# Fitting a nanobody to the acidic helices of a NifU family protein

A helical surface that mixes carboxylates with hydrophobic side chains is awkward to bind. Covering the greasy parts sheds water favorably, but covering an aspartate or glutamate costs energy unless it gets a new polar partner. That was the problem posed by this site on a NifU family protein from a Deltaproteobacteria bacterium. Structures and changes in binding alike were computed, with nothing measured at the bench.

Target sequence: MEAVQEILDDMVRPALQGDGGDITLLRIEGPDVYVRLVGACSTCPSSIMTMKMGVEALLREEFPQMRELIQVD

Starting nanobody: QVQLVESGGGLVQAGGSLRLSCAASGFTLSLFNAYWYRQAPGKEREWVAAITIRHGYTRYADSVKGRFTISRDNAKNTVYLQMNSLKPEDTAVYYCNVKRMPSATEILRYWGQGTQVTVSA

Residues are numbered sequentially along each chain, not by an antibody scheme. Every mutant was made from and compared with the parent, meaning the best design up to that point.

## I107P

Ile107, in the nanobody's CDR3, lay against the target's Leu58. With proline there, predicted binding was weaker. No reliable pose emerged, but proline has less reach and restricts the backbone, and either could have disturbed this hydrophobic contact.

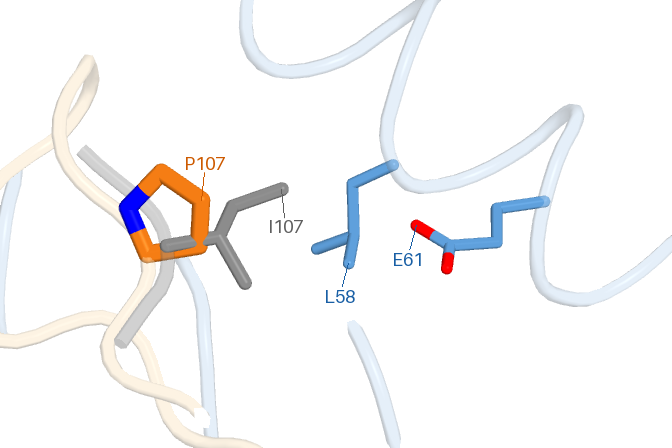
I107P beside target Leu58 and Glu61, with the old side chain gray, the new one orange and target residues blue. Only one of the repeated predictions is pictured each time, with dashes for its possible hydrogen bonds; the discussion ignores those that don't recur across predictions.

## R59K and K99L

Arg59 in CDR2 formed a salt bridge with target Glu62, while Lys99 in CDR3 bridged to Glu61 and Glu62 and leaned on Met11. Changing both made predicted binding much weaker, and the complex could not be modelled with confidence. Leucine cannot pair with a carboxylate, and lysine is shorter than arginine, so either change could have been responsible.

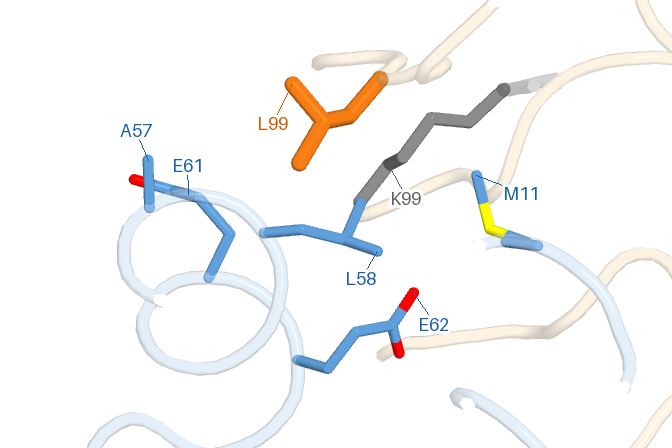
K99L with target Met11, Ala57, Leu58, Glu61 and Glu62.

## M101W

Met101 in CDR3 nestled among the target's Val12, Ala15 and Leu58. The tryptophan mutant was predicted to bind more weakly. Its placement was uncertain, though a rigid indole plausibly did not fit where a slim, flexible methionine had.

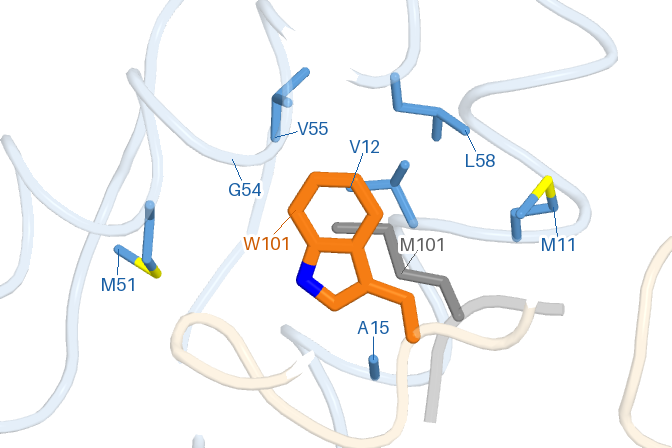
M101W among target residues including Val12, Ala15 and Leu58.

## R54I

Arg54 in CDR2 touched target Asp10 and Pro14, hydrogen bonding to Asp10 through its own backbone and also to that residue's main chain. Isoleucine left predicted binding about the same. It kept its backbone bond and packing with Asp10 but lost the other bond and Pro14. The nanobody's His55 gained a hydrogen bond and packing with Asp10, which may have compensated.

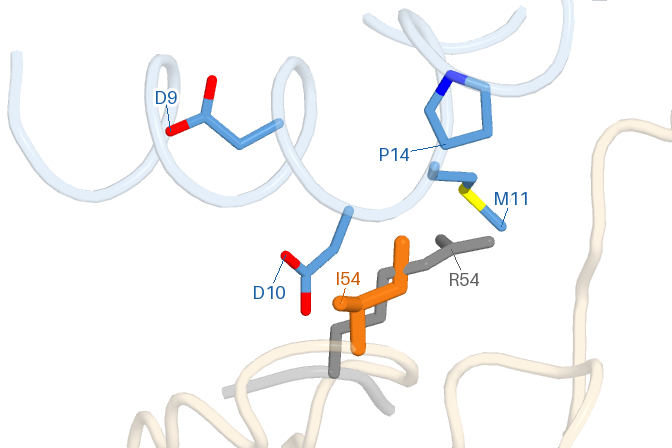
R54I near target Asp9, Asp10, Met11 and Pro14.

## Y57D

The ring of Tyr57 in CDR2 rested on the target's Ala3 and Glu6. Predicted binding weakened with aspartate. There was no dependable pose to inspect, but trading a broad ring for a negative charge beside a glutamate probably cost packing and added repulsion.

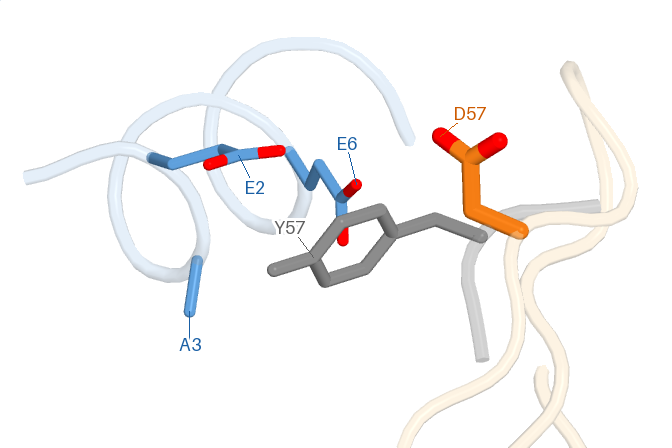
Y57D next to target Glu2, Ala3 and Glu6.

## I53N

Ile53 in CDR2 met the target only through a backbone hydrogen bond to Asp10. Asparagine made no appreciable difference to predicted binding. That bond survived, as one would expect of a main-chain contact. Nearby, the nanobody's His55 gained a hydrogen bond to Asp10 while Arg54 lost its bond to the Asp10 backbone, perhaps an even trade.

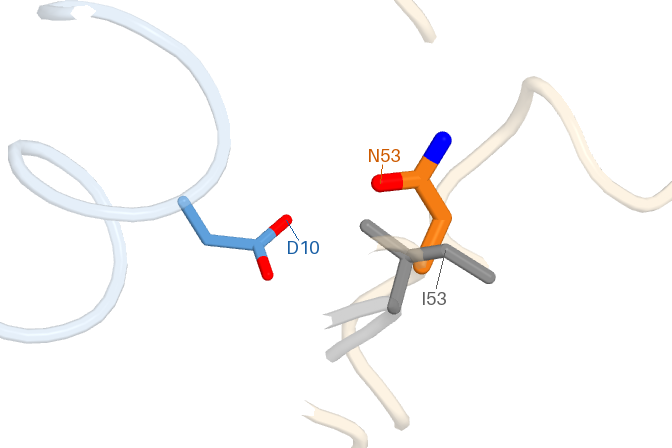
I53N alongside target Asp10.

## R109N

Arg109 in CDR3 made a salt bridge with target Glu61. Replacing it with asparagine gave weaker predicted binding and no trustworthy pose. A short, neutral amide presumably could not stand in for a long cation reaching to the glutamate.

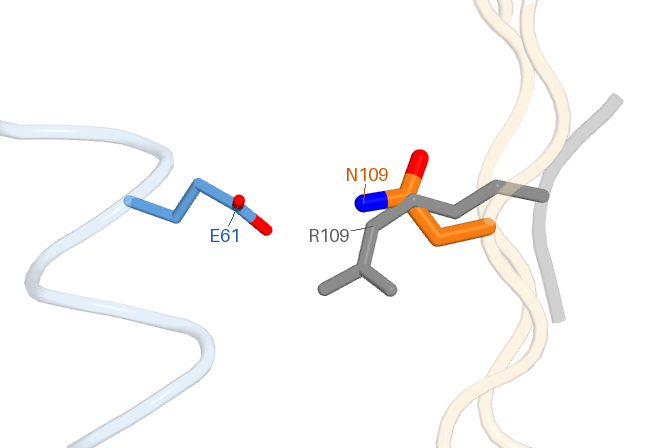
R109N and target Glu61.

## I53G

This change removed the side chain of Ile53, whose only link to the target was its backbone bond to Asp10. Predicted binding was stronger, and this mutant became the parent. The bond remained, the nanobody's His55 settled against Asp10, and its Met101 picked up target Val55. Glycine allows backbone angles that isoleucine and asparagine adopt less readily, which may have let CDR2 seat itself better.

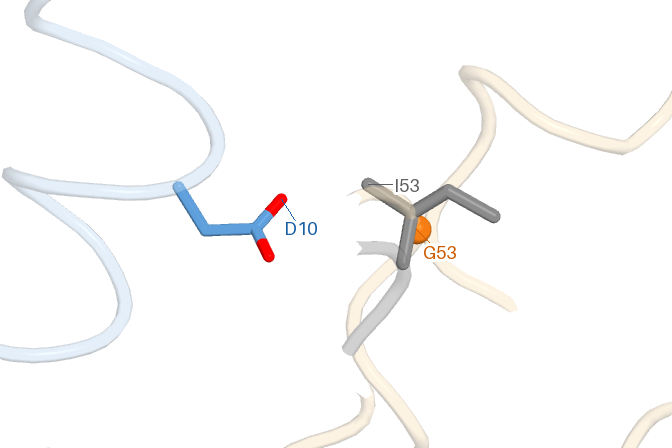
I53G alongside target Asp10.

## H55R

In the new parent, His55 of CDR2 lay against target Asp9 and Asp10, with a backbone hydrogen bond to the latter. The arginine mutant came out weaker in predicted binding. It formed salt bridges with target Glu6 and Asp9, but gave up the histidine's contacts with Asp10, and neighboring Arg54 lost its bond to the Asp10 backbone. Exposed ion pairs were apparently poor payment for a close fit around that aspartate.

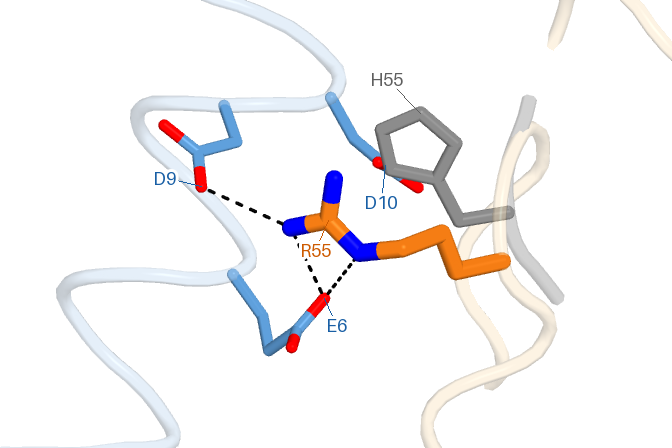
H55R facing target Glu6, Asp9 and Asp10.

## H55N

Asparagine was next to replace His55 and its ring contacts with target Asp9 and Asp10. Binding was again predicted to be weaker. The backbone bond to Asp10 held, but the packing disappeared, as did the contact between the nanobody's Met101 and target Val55. Both replacements had lost the ring's fit against the aspartates, suggesting that its shape mattered.

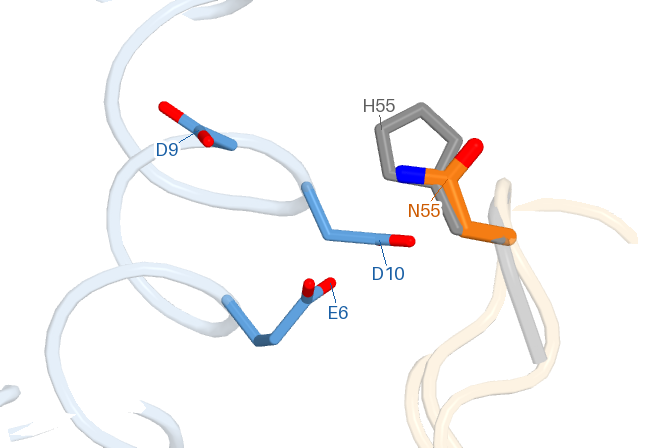
H55N facing target Glu6, Asp9 and Asp10.

## R54K

Lysine kept the charge of Arg54, which still touched target Pro14 and hydrogen bonded with Asp10. Predicted binding fell. Only the bond from its own backbone remained, and neighboring His55 lost its packing on Asp10. Charge alone was evidently not enough. Isoleucine, tried in an earlier parent, had preserved packing around Asp10, which might explain why it was tolerated.

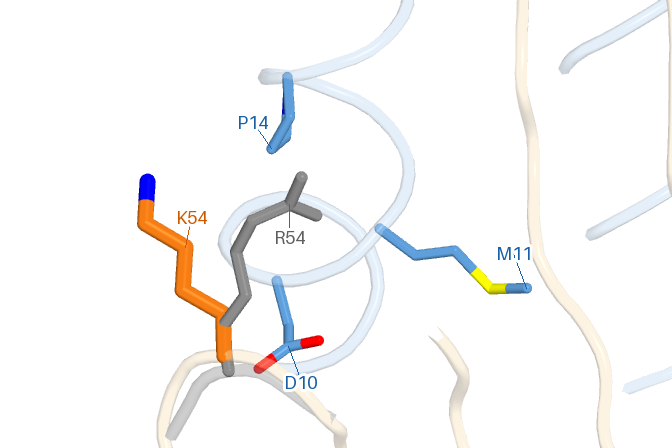
R54K near target Asp10, Met11 and Pro14.

## G56L

Gly56 in CDR2 only grazed target Asp10. Leucine there weakened predicted binding. It added no real contact, while the nanobody's His55 came away from Asp10 and its Thr105 from target Thr50. The loop may have needed glycine's freedom to make this turn.

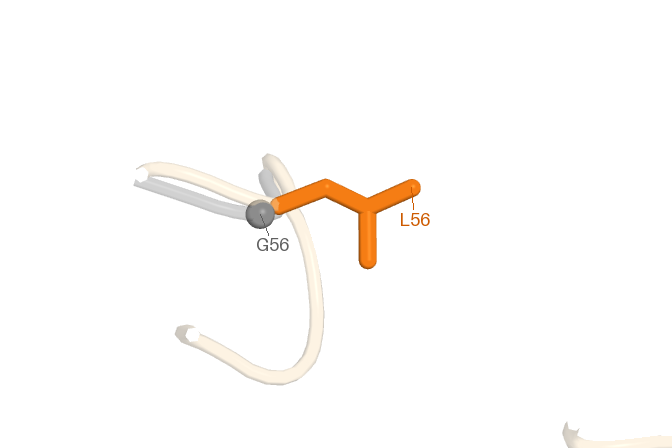
G56L, with no target residue close enough to be drawn.

## N33T and R100Y

Asn33 in CDR1 sat against target Met11, which Arg100 in CDR3 merely brushed. Together the changes gave stronger predicted binding, and both were carried forward. Thr33 still lay on Met11, and Tyr100 had no consistent target contact. The nanobody's Ala104 lost its backbone bond to target Asp19, and Thr105 its packing on Thr50. Threonine's methyl group might suit a methionine neighbor, but the contacts did not explain the gain, and neither change was tested alone.

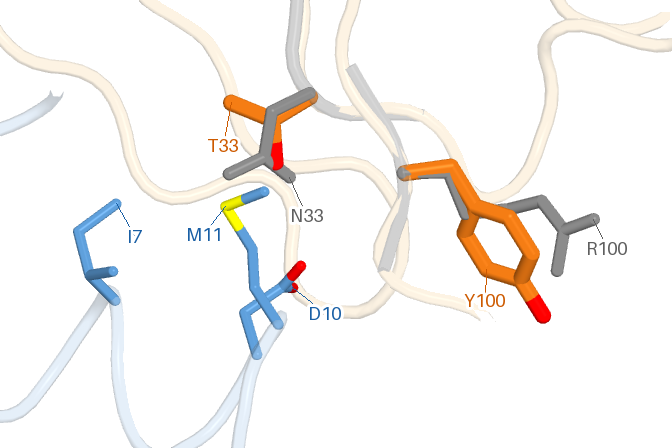
N33T and R100Y with target Ile7, Asp10 and Met11.

## T105R

Thr105 in CDR3 now only skimmed target Thr50. With arginine, predicted binding was essentially unchanged, so threonine stayed. The longer side chain did reach Thr50, but a contact at the rim probably buried too little to matter.

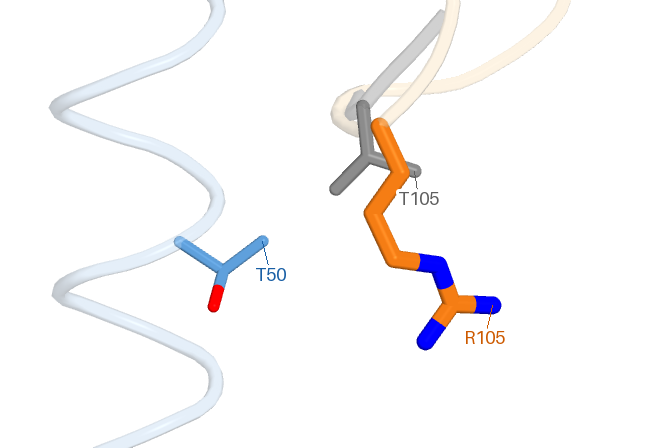
T105R next to target Thr50.

## S103R

Ser103 in CDR3 made glancing contact with target Ala15 and Asp19. Arginine neither raised nor lowered predicted binding noticeably. It stayed just as loosely engaged and formed no salt bridge with Asp19, presumably remaining mostly in solvent.

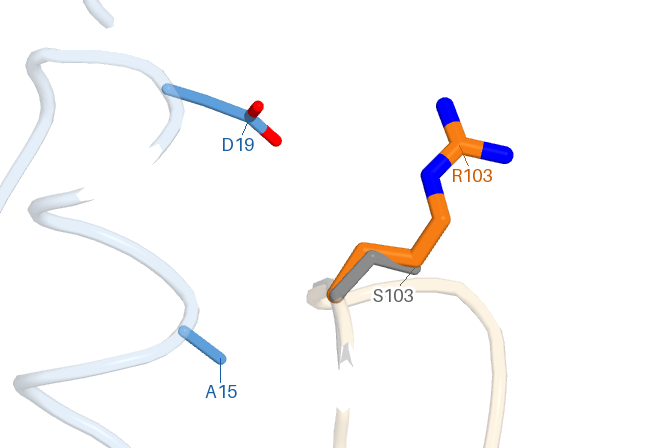
S103R near target Ala15 and Asp19.

## P102E

Pro102 in CDR3 lay just within reach of target Ala15. The glutamate mutant was predicted to bind more strongly and took over as the parent. Glu102 was equally peripheral, and no new contacts accounted for the result. Removing proline's constraint may have relaxed the loop next to the nanobody's Met101, though that was only a guess.

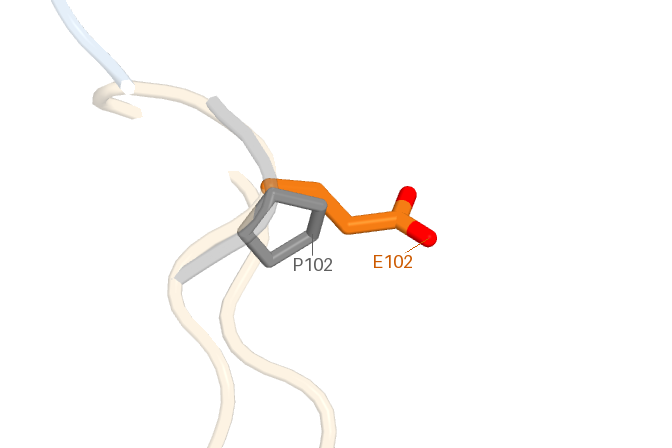
P102E, with no target residue near enough to be shown.

## K99D

Lys99 still lay along target Met11 and formed salt bridges with Glu61 and Glu62. Reversing its charge made predicted binding much weaker, leaving no convincing pose. Aspartate would have set a carboxylate against the glutamates and removed the long chain beside Met11. The earlier double mutant carrying K99L had also lost this cation, consistent with a need for positive charge here.

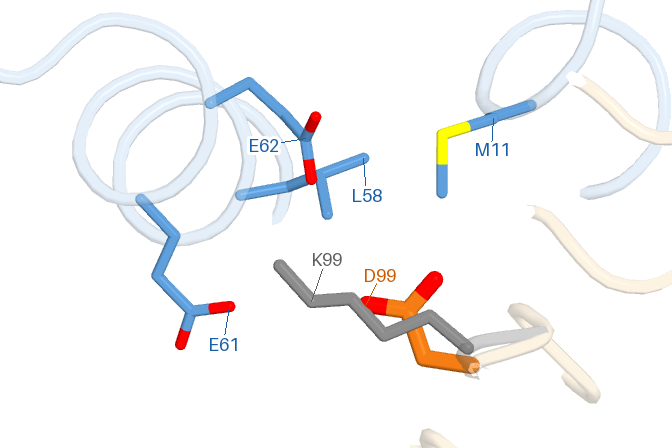
K99D laid onto the parent's pose, with target Met11, Leu58, Glu61 and Glu62.

## S103N

Ser103, on the fringe of target Ala15 and Asp19, was changed to asparagine. Predicted binding stayed about level, and the serine was kept. The contacts remained marginal, as they had with arginine, so this position seemed to have little say in the interface.

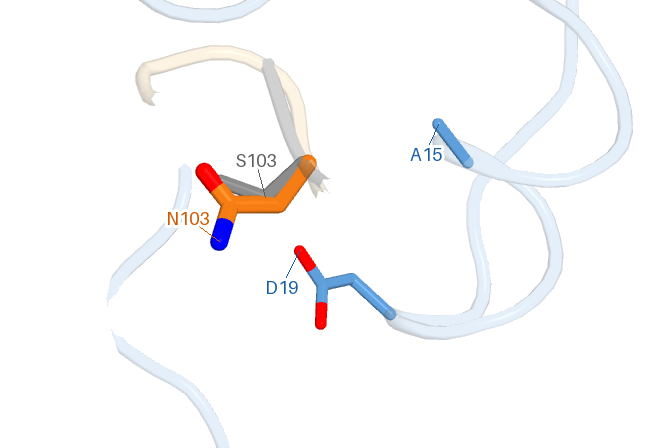
S103N near target Ala15 and Asp19.

## Y57H and T105P

Tyr57 rested against target Glu6, and Thr105 was only lightly in touch with Thr50. This pair of changes produced much weaker predicted binding and no well-defined complex. Histidine offered a smaller ring, and proline could have distorted CDR3 at a position that had accepted arginine. Their effects could not be separated.

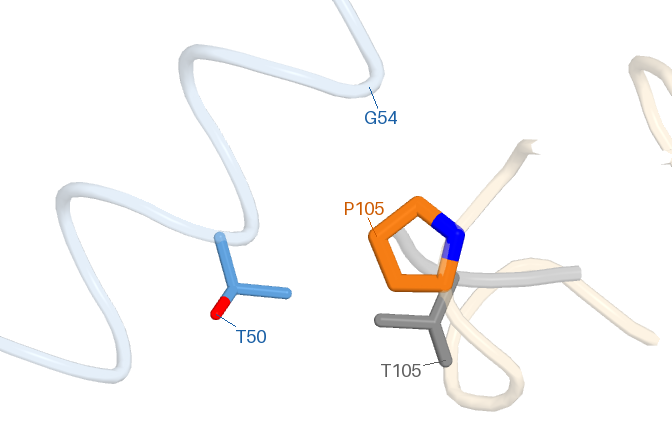
T105P near target Thr50 and Gly54.

## What this target wants from a binder

The best design carried N33T, I53G, R100Y and P102E. It had a confidently modelled interface and far stronger predicted binding than the starting nanobody.

Final sequence: QVQLVESGGGLVQAGGSLRLSCAASGFTLSLFTAYWYRQAPGKEREWVAAITGRHGYTRYADSVKGRFTISRDNAKNTVYLQMNSLKPEDTAVYYCNVKYMESATEILRYWGQGTQVTVSA

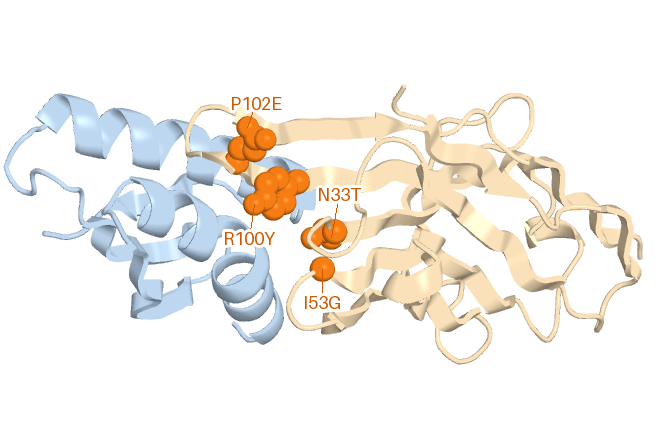
The final complex, with the target pale blue, the nanobody pale orange and side chains that differ from the start as orange spheres.

The predictions favored long, positive side chains facing the target's Glu61 and Glu62. The clearest evidence was for the nanobody's Lys99 and Arg109, with Arg59 and a hydrogen bond from Tyr35 completing the group. Beside them, the target's hydrophobic patch suited aliphatic partners of moderate size: Met101 on Val12 and Ala15, and Ile107 on Leu58. Thr33 lay on target Met11, and Ala104 on Met51.

Around target Asp10, the models favored a close-fitting CDR2 rich in hydrogen bonds, many from its backbone. That meant glycine at nanobody positions 53 and 56, arginine over lysine at 54, histidine at 55, and the Tyr57 ring against target Glu6. At the periphery, position 103 tolerated different polar residues, and glutamate was preferred to proline at 102.

The changes to avoid, by these predictions, were acids at nanobody positions 57 and 99, a neutral amide at 109, added bulk at 56 or 101, and proline at 107. Extra arginines at 55, 103 and 105 brought no predicted gain, so even on this acidic surface, positive charge appeared useful only where it fitted.